Designing a minibinder against a SnoaL-like domain protein

The problem at this site was to cover greasy methionine, leucine and tyrosine side chains while accommodating nearby charges and the polar backbone of a terminal loop. The target was a SnoaL-like domain protein from Ceratobasidium sp. AG-Ba, and the binder was a 72-residue helical minibinder. Every structure and binding effect here was computed, and none was measured.

Target sequence: MPLASLEQNRTVWSLSPEELGLSPGELDVEQKWIQRFNDVADELNWSKWQEYWADDAFLVFGHKVRIEGREALTRHFDTYLKLFKSSRHELTRHSFDLTQGLIYQTAKVTSIINGDPTAKPIATPIITIIHKRVGESKLRGLEMYGDLSEVEDAIKQVMMSPS

Starting binder: SKKQGELVRILSFINGMLAEKLAADPGQEALLARLKRESNAVRDSTELTDAQKIEALKQILRETVAAHEAAQ

Predicted starting complex, target first:
């Protein structure tokens, strides 16, 4: 089953289903879930994106702060997503740890900070660990790692500016 | 206004993210304590308007960033 027809110029690690420990049907479903998850993240709309998250899911983001549950995630993302004018995930690789129920995803995330008069695109390499077993419709947790210093600096400059 | 209230929440969120970064940075305990104390005082004030909270939170952010950079 060719994956290239669905990637729209993205690079995905294309090991065979057997090498990943999945049937071809399972791999197809998981890859579509991963793609939709990231596409909806780029809509910058928590009310839509939260449908991919279990009610008791956790987030590890930034400096290892753990946020747990729908209420806390909503408070976080209702504000965090407003910091951006645009976001685009370009997925590069994914891998599965079936024993632990993990998906490892790498991406280049290009964002524009809301309120930045230069509209400077900032590209950040990110690795994400998605806690989700094959066949589940919702993740139980998300860990995000990357050097966010350029994004953080741009946000601070916008917020420190007069007017 | 709704727009000013939203900006207060955004600035409070950003100062919170800076506090998390300082908590992970050894040697920044005094700056972290100052940031938390000042930010909480603004958040909890019943005397300040939203416009005054915005300016106070921006000033706290500027002072904290400058102090952190000077310590590097």
């Amino acid at each position: 089953m060719p994956l290239a027809s669905l990637e729209q110029n993205r690079t995905v690690w294309s090991l065979s289903p057997e090498e990943l420990g999945l049937s071809p049907g399972e791999l197809d479903v998981e890859q579509k879930w991963i793609q939709r998850f990231n596409d909806v993240a780029d809509e910058l709309n928590w009310s839509k994106w939260q449908e991919y998250w279990a009610d008791d899911a956790f987030l590890v983001f930034g400096h290892k702060v753990r946020i747990e549950g729908r209420e806390a995630l909503t408070r976080h993302f209702d504000t965090y997503l407003k910091l951006f004018k645009s976001s685009r995930h370009e997925l590069t690789r994914h891998s599965f740890d079936l024993t632990q129920g993990l998906i490892y995803q790498t991406a280049k995330v290009t964002s524009i900070i809301n309120g930045d008069p230069t509209a400077k695109p900032i590209a950040t390499p990110i690795i994400t660990i998605i806690h989700k077993r094959v066949g589940e419709s919702k993740l139980r947790g998300l860990e995000m790692y990357g050097d966010l210093s350029e994004v953080e600096d741009a946000i601070k400059q916008v917020m420190m500016s007069p007017s | 206004s709704k727009k000013q209230g939203e900006l207060v929440r955004i600035l409070s969120f950003i100062n919170g993210m800076l506090a998390e970064k300082l908590a992970a940075d050894p040697g920044q305990e005094a700056l972290l304590a100052r940031l938390k104390r000042e930010s909480n005082a603004v958040r909890d004030s019943t005397e300040l308007t939203d416009a005054q909270k915005i300016e106070a939170l921006k000033q706290i952010l500027r002072e904290t960033v400058a102090a952190h950079e000077a310590a590097q």

In the starting model, the binder's first helix lay against two target helices, one running through His76 and Leu83, the other through Glu152 and Met160. Its third helix met the end of the latter and the loop beyond. Each round modified the best design so far and was compared with it.

Round 1. M17R/R62N scored far below the starting design. Binder Met17, in the first helix, had only grazed target Tyr80, while Arg62, in the third, had rested on target Met160 and hydrogen-bonded to its backbone. The variant could not be placed reliably. A charge beside the aromatic ring may have been costly, or asparagine may have been too short to replace arginine.

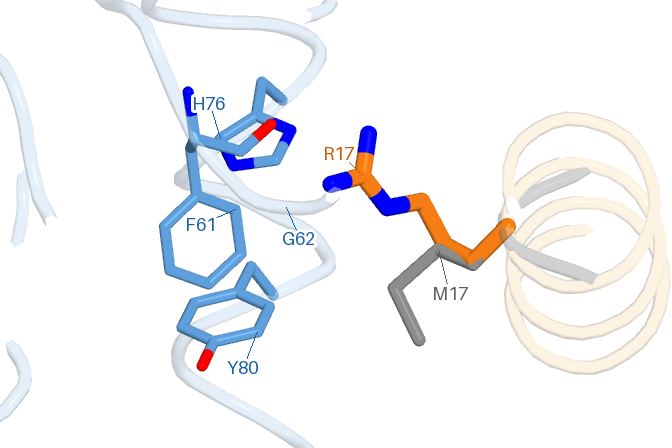
M17R laid onto the earlier pose near target Phe61, His76 and Tyr80, with the old side chain gray, the new one orange and target residues blue. Throughout, dashed lines are the polar contacts of just the one model drawn; the discussion ignores those that don't recur across predictions.

Round 2. L11V/K58S was a much poorer predicted binder. Binder Leu11, in the first helix, had touched target Met159, and Lys58, in the third, had hydrogen-bonded to the backbone of target Ser161. No trustworthy pose emerged. Both replacements were shorter and plausibly fell short of these partners.

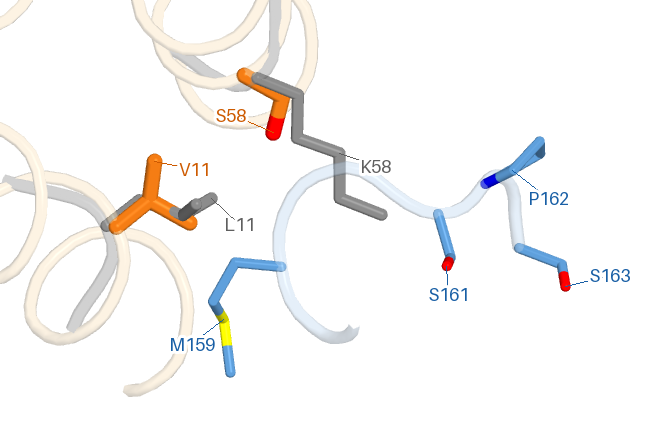
L11V/K58S laid onto the earlier pose, with target Met159, Ser161, Pro162 and Ser163.

Round 3. F13L/I14F gave a large predicted loss. In the middle of the binder's first helix, Phe13 had nestled against target His76, Thr79, Tyr80 and Leu83, and Ile14 against Leu83, Ile155 and Met159. Removing one ring and adding another next door left the binding mode uncertain, and the pair could not show which substitution was responsible.

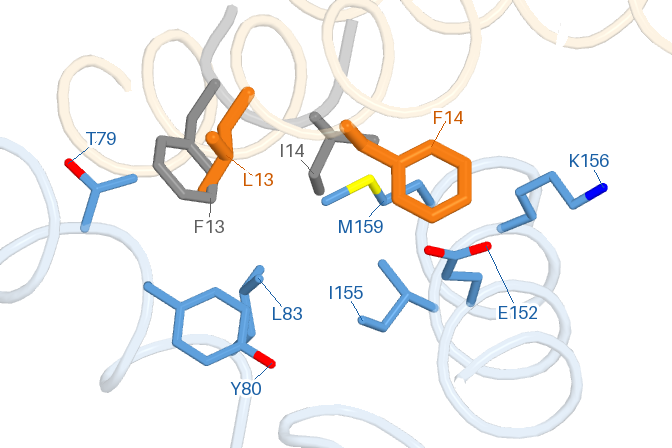
F13L/I14F near target Thr79, Tyr80, Leu83, Ile155 and Met159.

Round 4. E6R/I10T was predicted to diminish binding sharply, and yielded no dependable complex. Early in the first helix, binder Glu6 had formed a salt bridge with target Lys82, and Ile10 had leaned on target Met159. Arginine probably turned attraction into repulsion, while threonine offered less nonpolar surface.

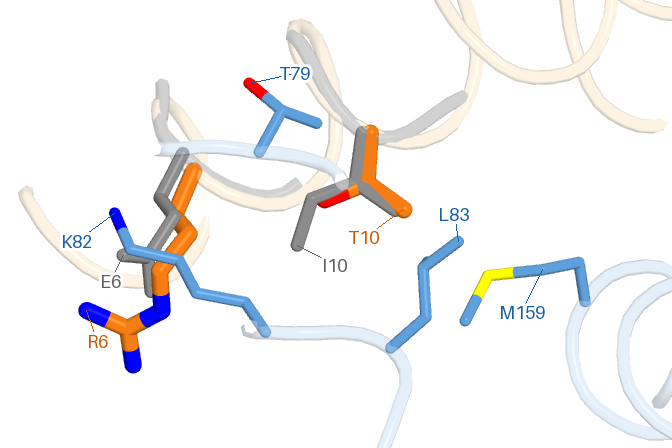
E6R/I10T laid onto the earlier pose, with target Thr79, Lys82, Leu83 and Met159.

Round 5. E20P/K21R scored below the starting design. Binder Pro20 only brushed target Val65, which Glu20 had pressed against. Arg21 kept the salt bridge to target Glu152 but lost Lys21's contact with His63. The pose shifted: binder Phe13 picked up target Ile155 and Lys156, and Ser12 met Thr79, while binder Glu6 and Leu11 lost their partners. Proline cannot donate a backbone hydrogen bond and may have distorted the first helix.

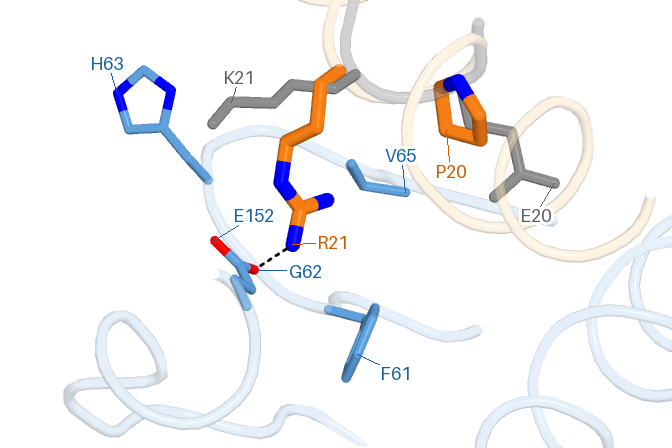
E20P/K21R with the old binder laid onto the new pose, near target His63, Val65 and Glu152.

Round 6. E20L/R62M was expected to hurt binding badly. Leucine might have suited target Val65, the neighbor of binder Glu20, but the model settled on no clear arrangement. Methionine at binder position 62 kept a long, greasy chain, yet could not supply arginine's hydrogen bond to the backbone of target Met160.

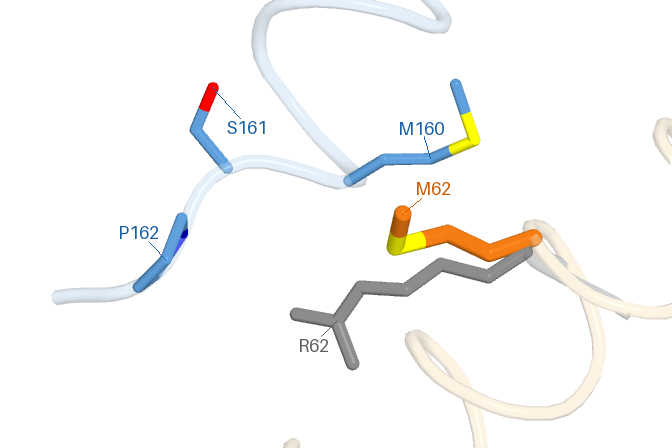
R62M laid onto the earlier pose, with target Met160, Ser161 and Pro162.

Round 7. E20Q/K58H also produced a large predicted loss, with no credible placement. Glutamine preserved the size of binder Glu20 beside target Val65 while removing its charge. Histidine was shorter and stiffer than binder Lys58, and may have been unable to reach the backbone of target Ser161.

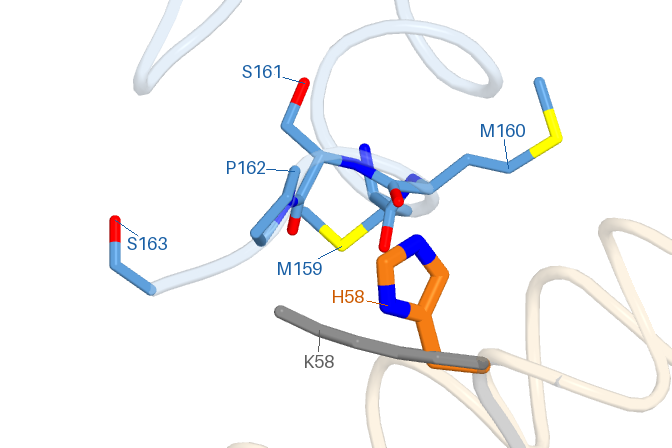
K58H laid onto the earlier pose, with target Met159 through Ser163.

Round 8. E20D/R62F scored far below the starting design, which therefore remained the best design so far. The pose was again unresolved. Aspartate shortened the binder side chain facing target Val65, and phenylalanine removed the hydrogen-bond donor facing target Met160. Every replacement of binder Arg62 had accompanied a large predicted loss, though always with a second substitution.

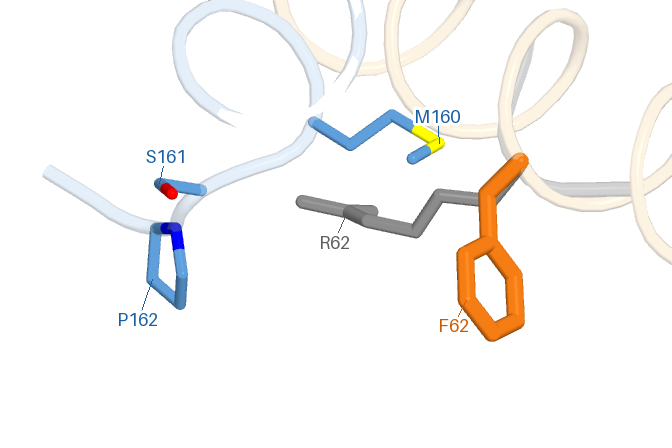
R62F laid onto the earlier pose, with target Met160, Ser161 and Pro162.

Round 9. I14F/A24D was a better predicted binder and became the best design so far. Binder Phe14 kept target Ile155 and Met159, exchanging Leu83 for Lys156, whose long aliphatic stem can suit an aromatic face. Binder Ala24 had hardly reached target His63, whereas Asp24 lay against Lys64, on a target strand, and formed a salt bridge with it. Binder Val65 also gained target Lys156, while binder Lys21 left His63 and no longer sat near the like charge of Lys156. Either substitution could have driven the gain, but Phe14's fit here suggested that F13L had been the trouble in round 3.

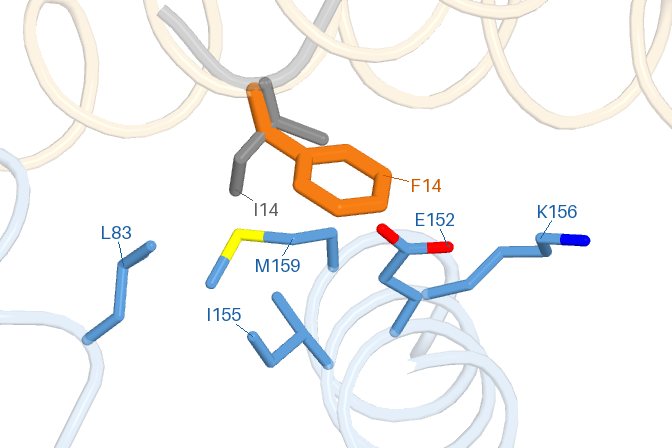
I14F with target Leu83, Glu152, Ile155, Lys156 and Met159.

Round 10. V8I/S12V left predicted binding essentially unchanged and was not kept. Neither of these first-helix binder positions made lasting contact with the target before or after, so the extra hydrophobic surface apparently had nothing to cover.

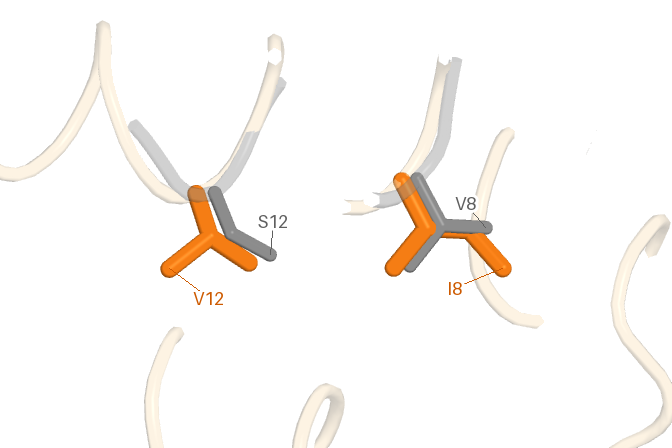
V8I/S12V, with no target residue close enough to be drawn.

Round 11. F13L/E20A was predicted to weaken binding greatly, and its position on the target was uncertain. Binder Glu20 now only skimmed target Lys64, whereas Phe13 still sat against target His76, Thr79 and Tyr80. Losing the ring seemed the likelier cause, since leucine cannot present the same flat face to histidine and tyrosine.

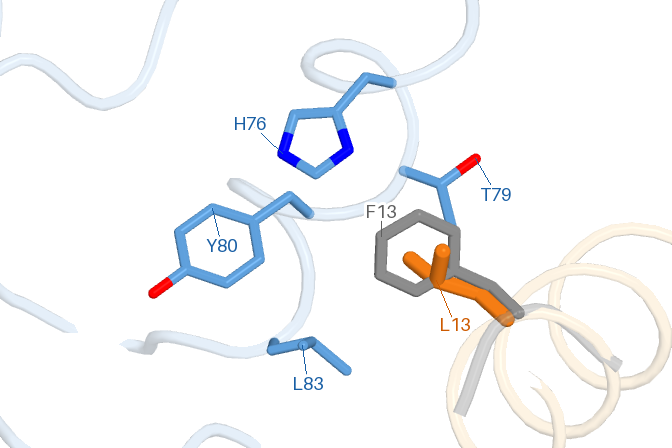
F13L laid onto the earlier pose, with target His76, Thr79, Tyr80 and Leu83.

Round 12. M17F/T64I was a poorer predicted binder than the best design so far. Binder Met17 had by now settled against target Tyr80, but Phe17 met target Phe61 instead. Binder position 64, in the third helix, stayed off the interface. Binder Leu18 gained target Lys156 and Lys58 gained a hydrogen bond to Ser163, but Phe14 lost target Met159 and Val65 lost Met160. The rigid ring may have eased the binder away from those methionines.

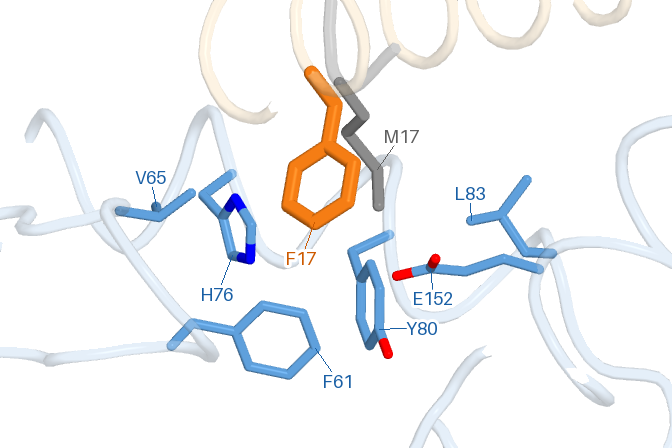
M17F with target Phe61, Val65, His76, Tyr80 and Leu83.

Round 13. F13A/K58I brought a steep predicted loss and no convincing pose. Alanine stripped away the binder ring that had covered target His76, Thr79 and Tyr80. Isoleucine removed the amine with which binder Lys58 had reached the backbone of target Ser161. Either loss might have been enough.

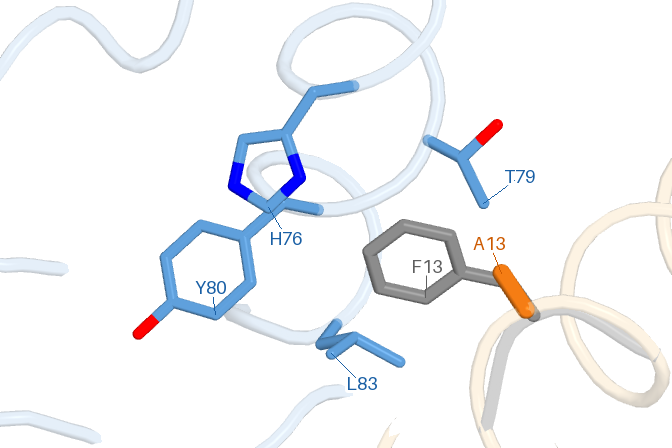
F13A laid onto the earlier pose, with target His76, Thr79, Tyr80 and Leu83.

Round 14. L11Y/E20D scored far below the best design so far. Binder Tyr11 still touched target Met159, while Asp20 lost Glu20's faint contact with target Lys64. Binder Ile10 moved from target Met159 to Lys82, and Val65 lost target Lys156, although binder Leu18 gained it and Asp24 gained His63. Tyrosine's bulk may have forced this rearrangement, but the contacts did not readily explain so large a drop.

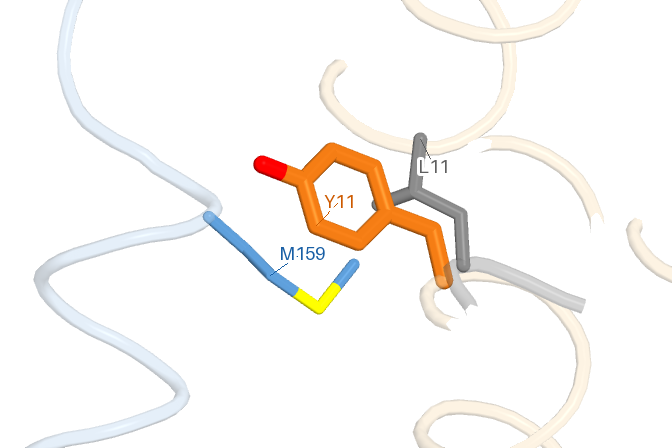
L11Y beside target Met159.

Round 15. E6W/I10Y was expected to hurt binding severely. No reliable complex was obtained. Tryptophan could not reproduce binder Glu6's salt bridge with target Lys82, and tyrosine may have been too large for the space Ile10 had occupied beside target Met159.

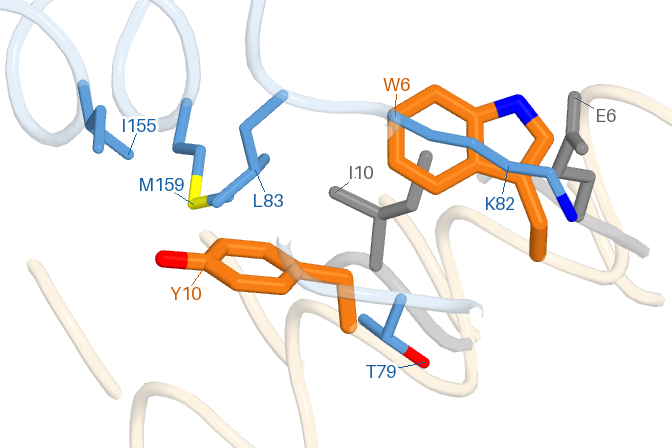
E6W/I10Y with target Thr79, Lys82, Leu83, Ile155 and Met159.

Round 16. L11M/F13L was a far poorer predicted binder. Binder Met11 stayed on target Met159, and Leu13 kept target Thr79 and Tyr80 but lost His76. Binder Ile10 and Phe14 both let go of target Met159, with Ile10 turning to Lys82 and Leu83, while binder Lys58 gained a hydrogen bond to Ser163. F13L had now accompanied large predicted losses with three different partners, which pointed to a need for the ring.

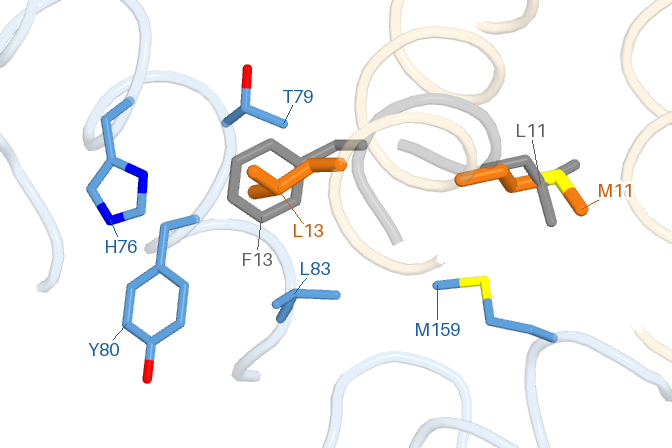
L11M/F13L with target His76, Thr79, Tyr80, Leu83 and Met159.

Round 17. E55G/L61M carried a heavy predicted loss and could not be positioned with confidence. In the binder's third helix, Glu55 had hydrogen-bonded to target Ser163, and Leu61 had bridged target Met159 and Met160. Glycine removed the hydrogen-bonding side chain and may have loosened the helix, while the more flexible methionine may have fitted less snugly.

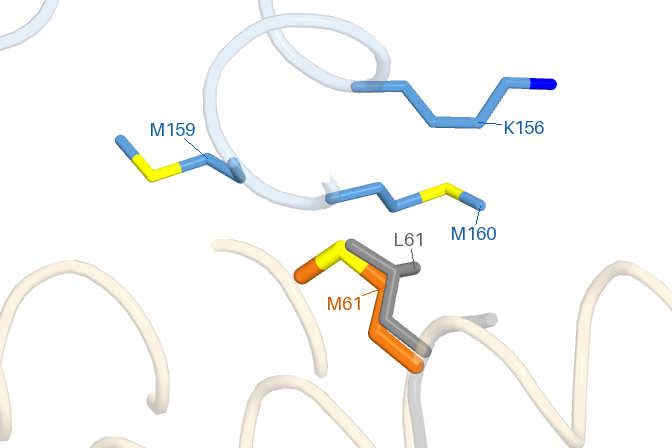
L61M with target Lys156, Met159 and Met160.

Round 18. V8I/L11Q was predicted to boost binding and was kept. Binder Gln11 lay against target Met159 as leucine had, and added a hydrogen bond to its backbone. Carbonyls at the end of a helix often lack partners, so an amide donor suited this spot. Binder Lys58 gained a hydrogen bond to the backbone of target Val158 and contact with Ser161, and Ile10 gained target Lys82. Binder Ile8 remained off the interface and had been part of a neutral pair in round 10, making L11Q the likelier source of the gain.

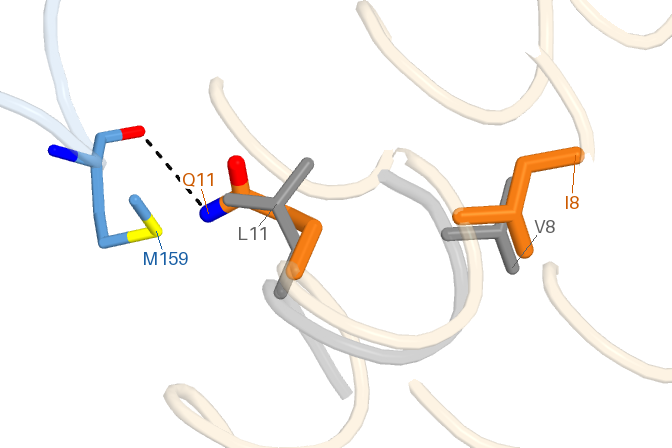
V8I/L11Q with target Met159.

The best design overall carried V8I/L11Q/I14F/A24D. It was a far better predicted binder than the start, with a confidently modelled interface.

Final binder: SKKQGELIRIQSFFNGMLAEKLADDPGQEALLARLKRESNAVRDSTELTDAQKIEALKQILRETVAAHEAAQ

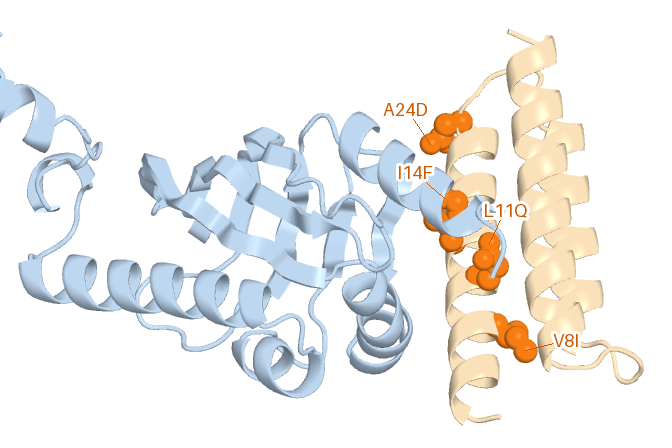
The final complex, with the target pale blue, the binder pale orange and side chains that differ from the start as orange spheres.

Since substitutions came in pairs, what this target wanted at any single position remained an inference. The predictions favored a nonpolar center, with binder Phe13 against target His76, Thr79, Tyr80 and Leu83, binder Phe14 against Ile155, Lys156 and Met159, and a flexible Met17 beside Tyr80. Aliphatic side chains at binder positions 10, 61 and 65 completed the cover over target Met159 and Met160.

Around that center, the predictions favored long hydrogen-bond donors, binder Gln11, Lys58 and Arg62, facing the target backbone from Val158 to Ser161, with binder Glu55 reaching Ser163. Complementary charges lined the edges: binder Glu6 with target Lys82, Lys21 with Glu152, and Asp24 by Lys64, although that last pair showed contact without a salt bridge in the final model. They argued against shrinking binder Phe13, replacing Glu6, Lys58 or Arg62, putting proline or glycine in the contact helices, or adding rings at positions 10, 11 and 17. Binder Glu20 was also safest left alone, since every variant that changed it scored lower despite its marginal role at the interface.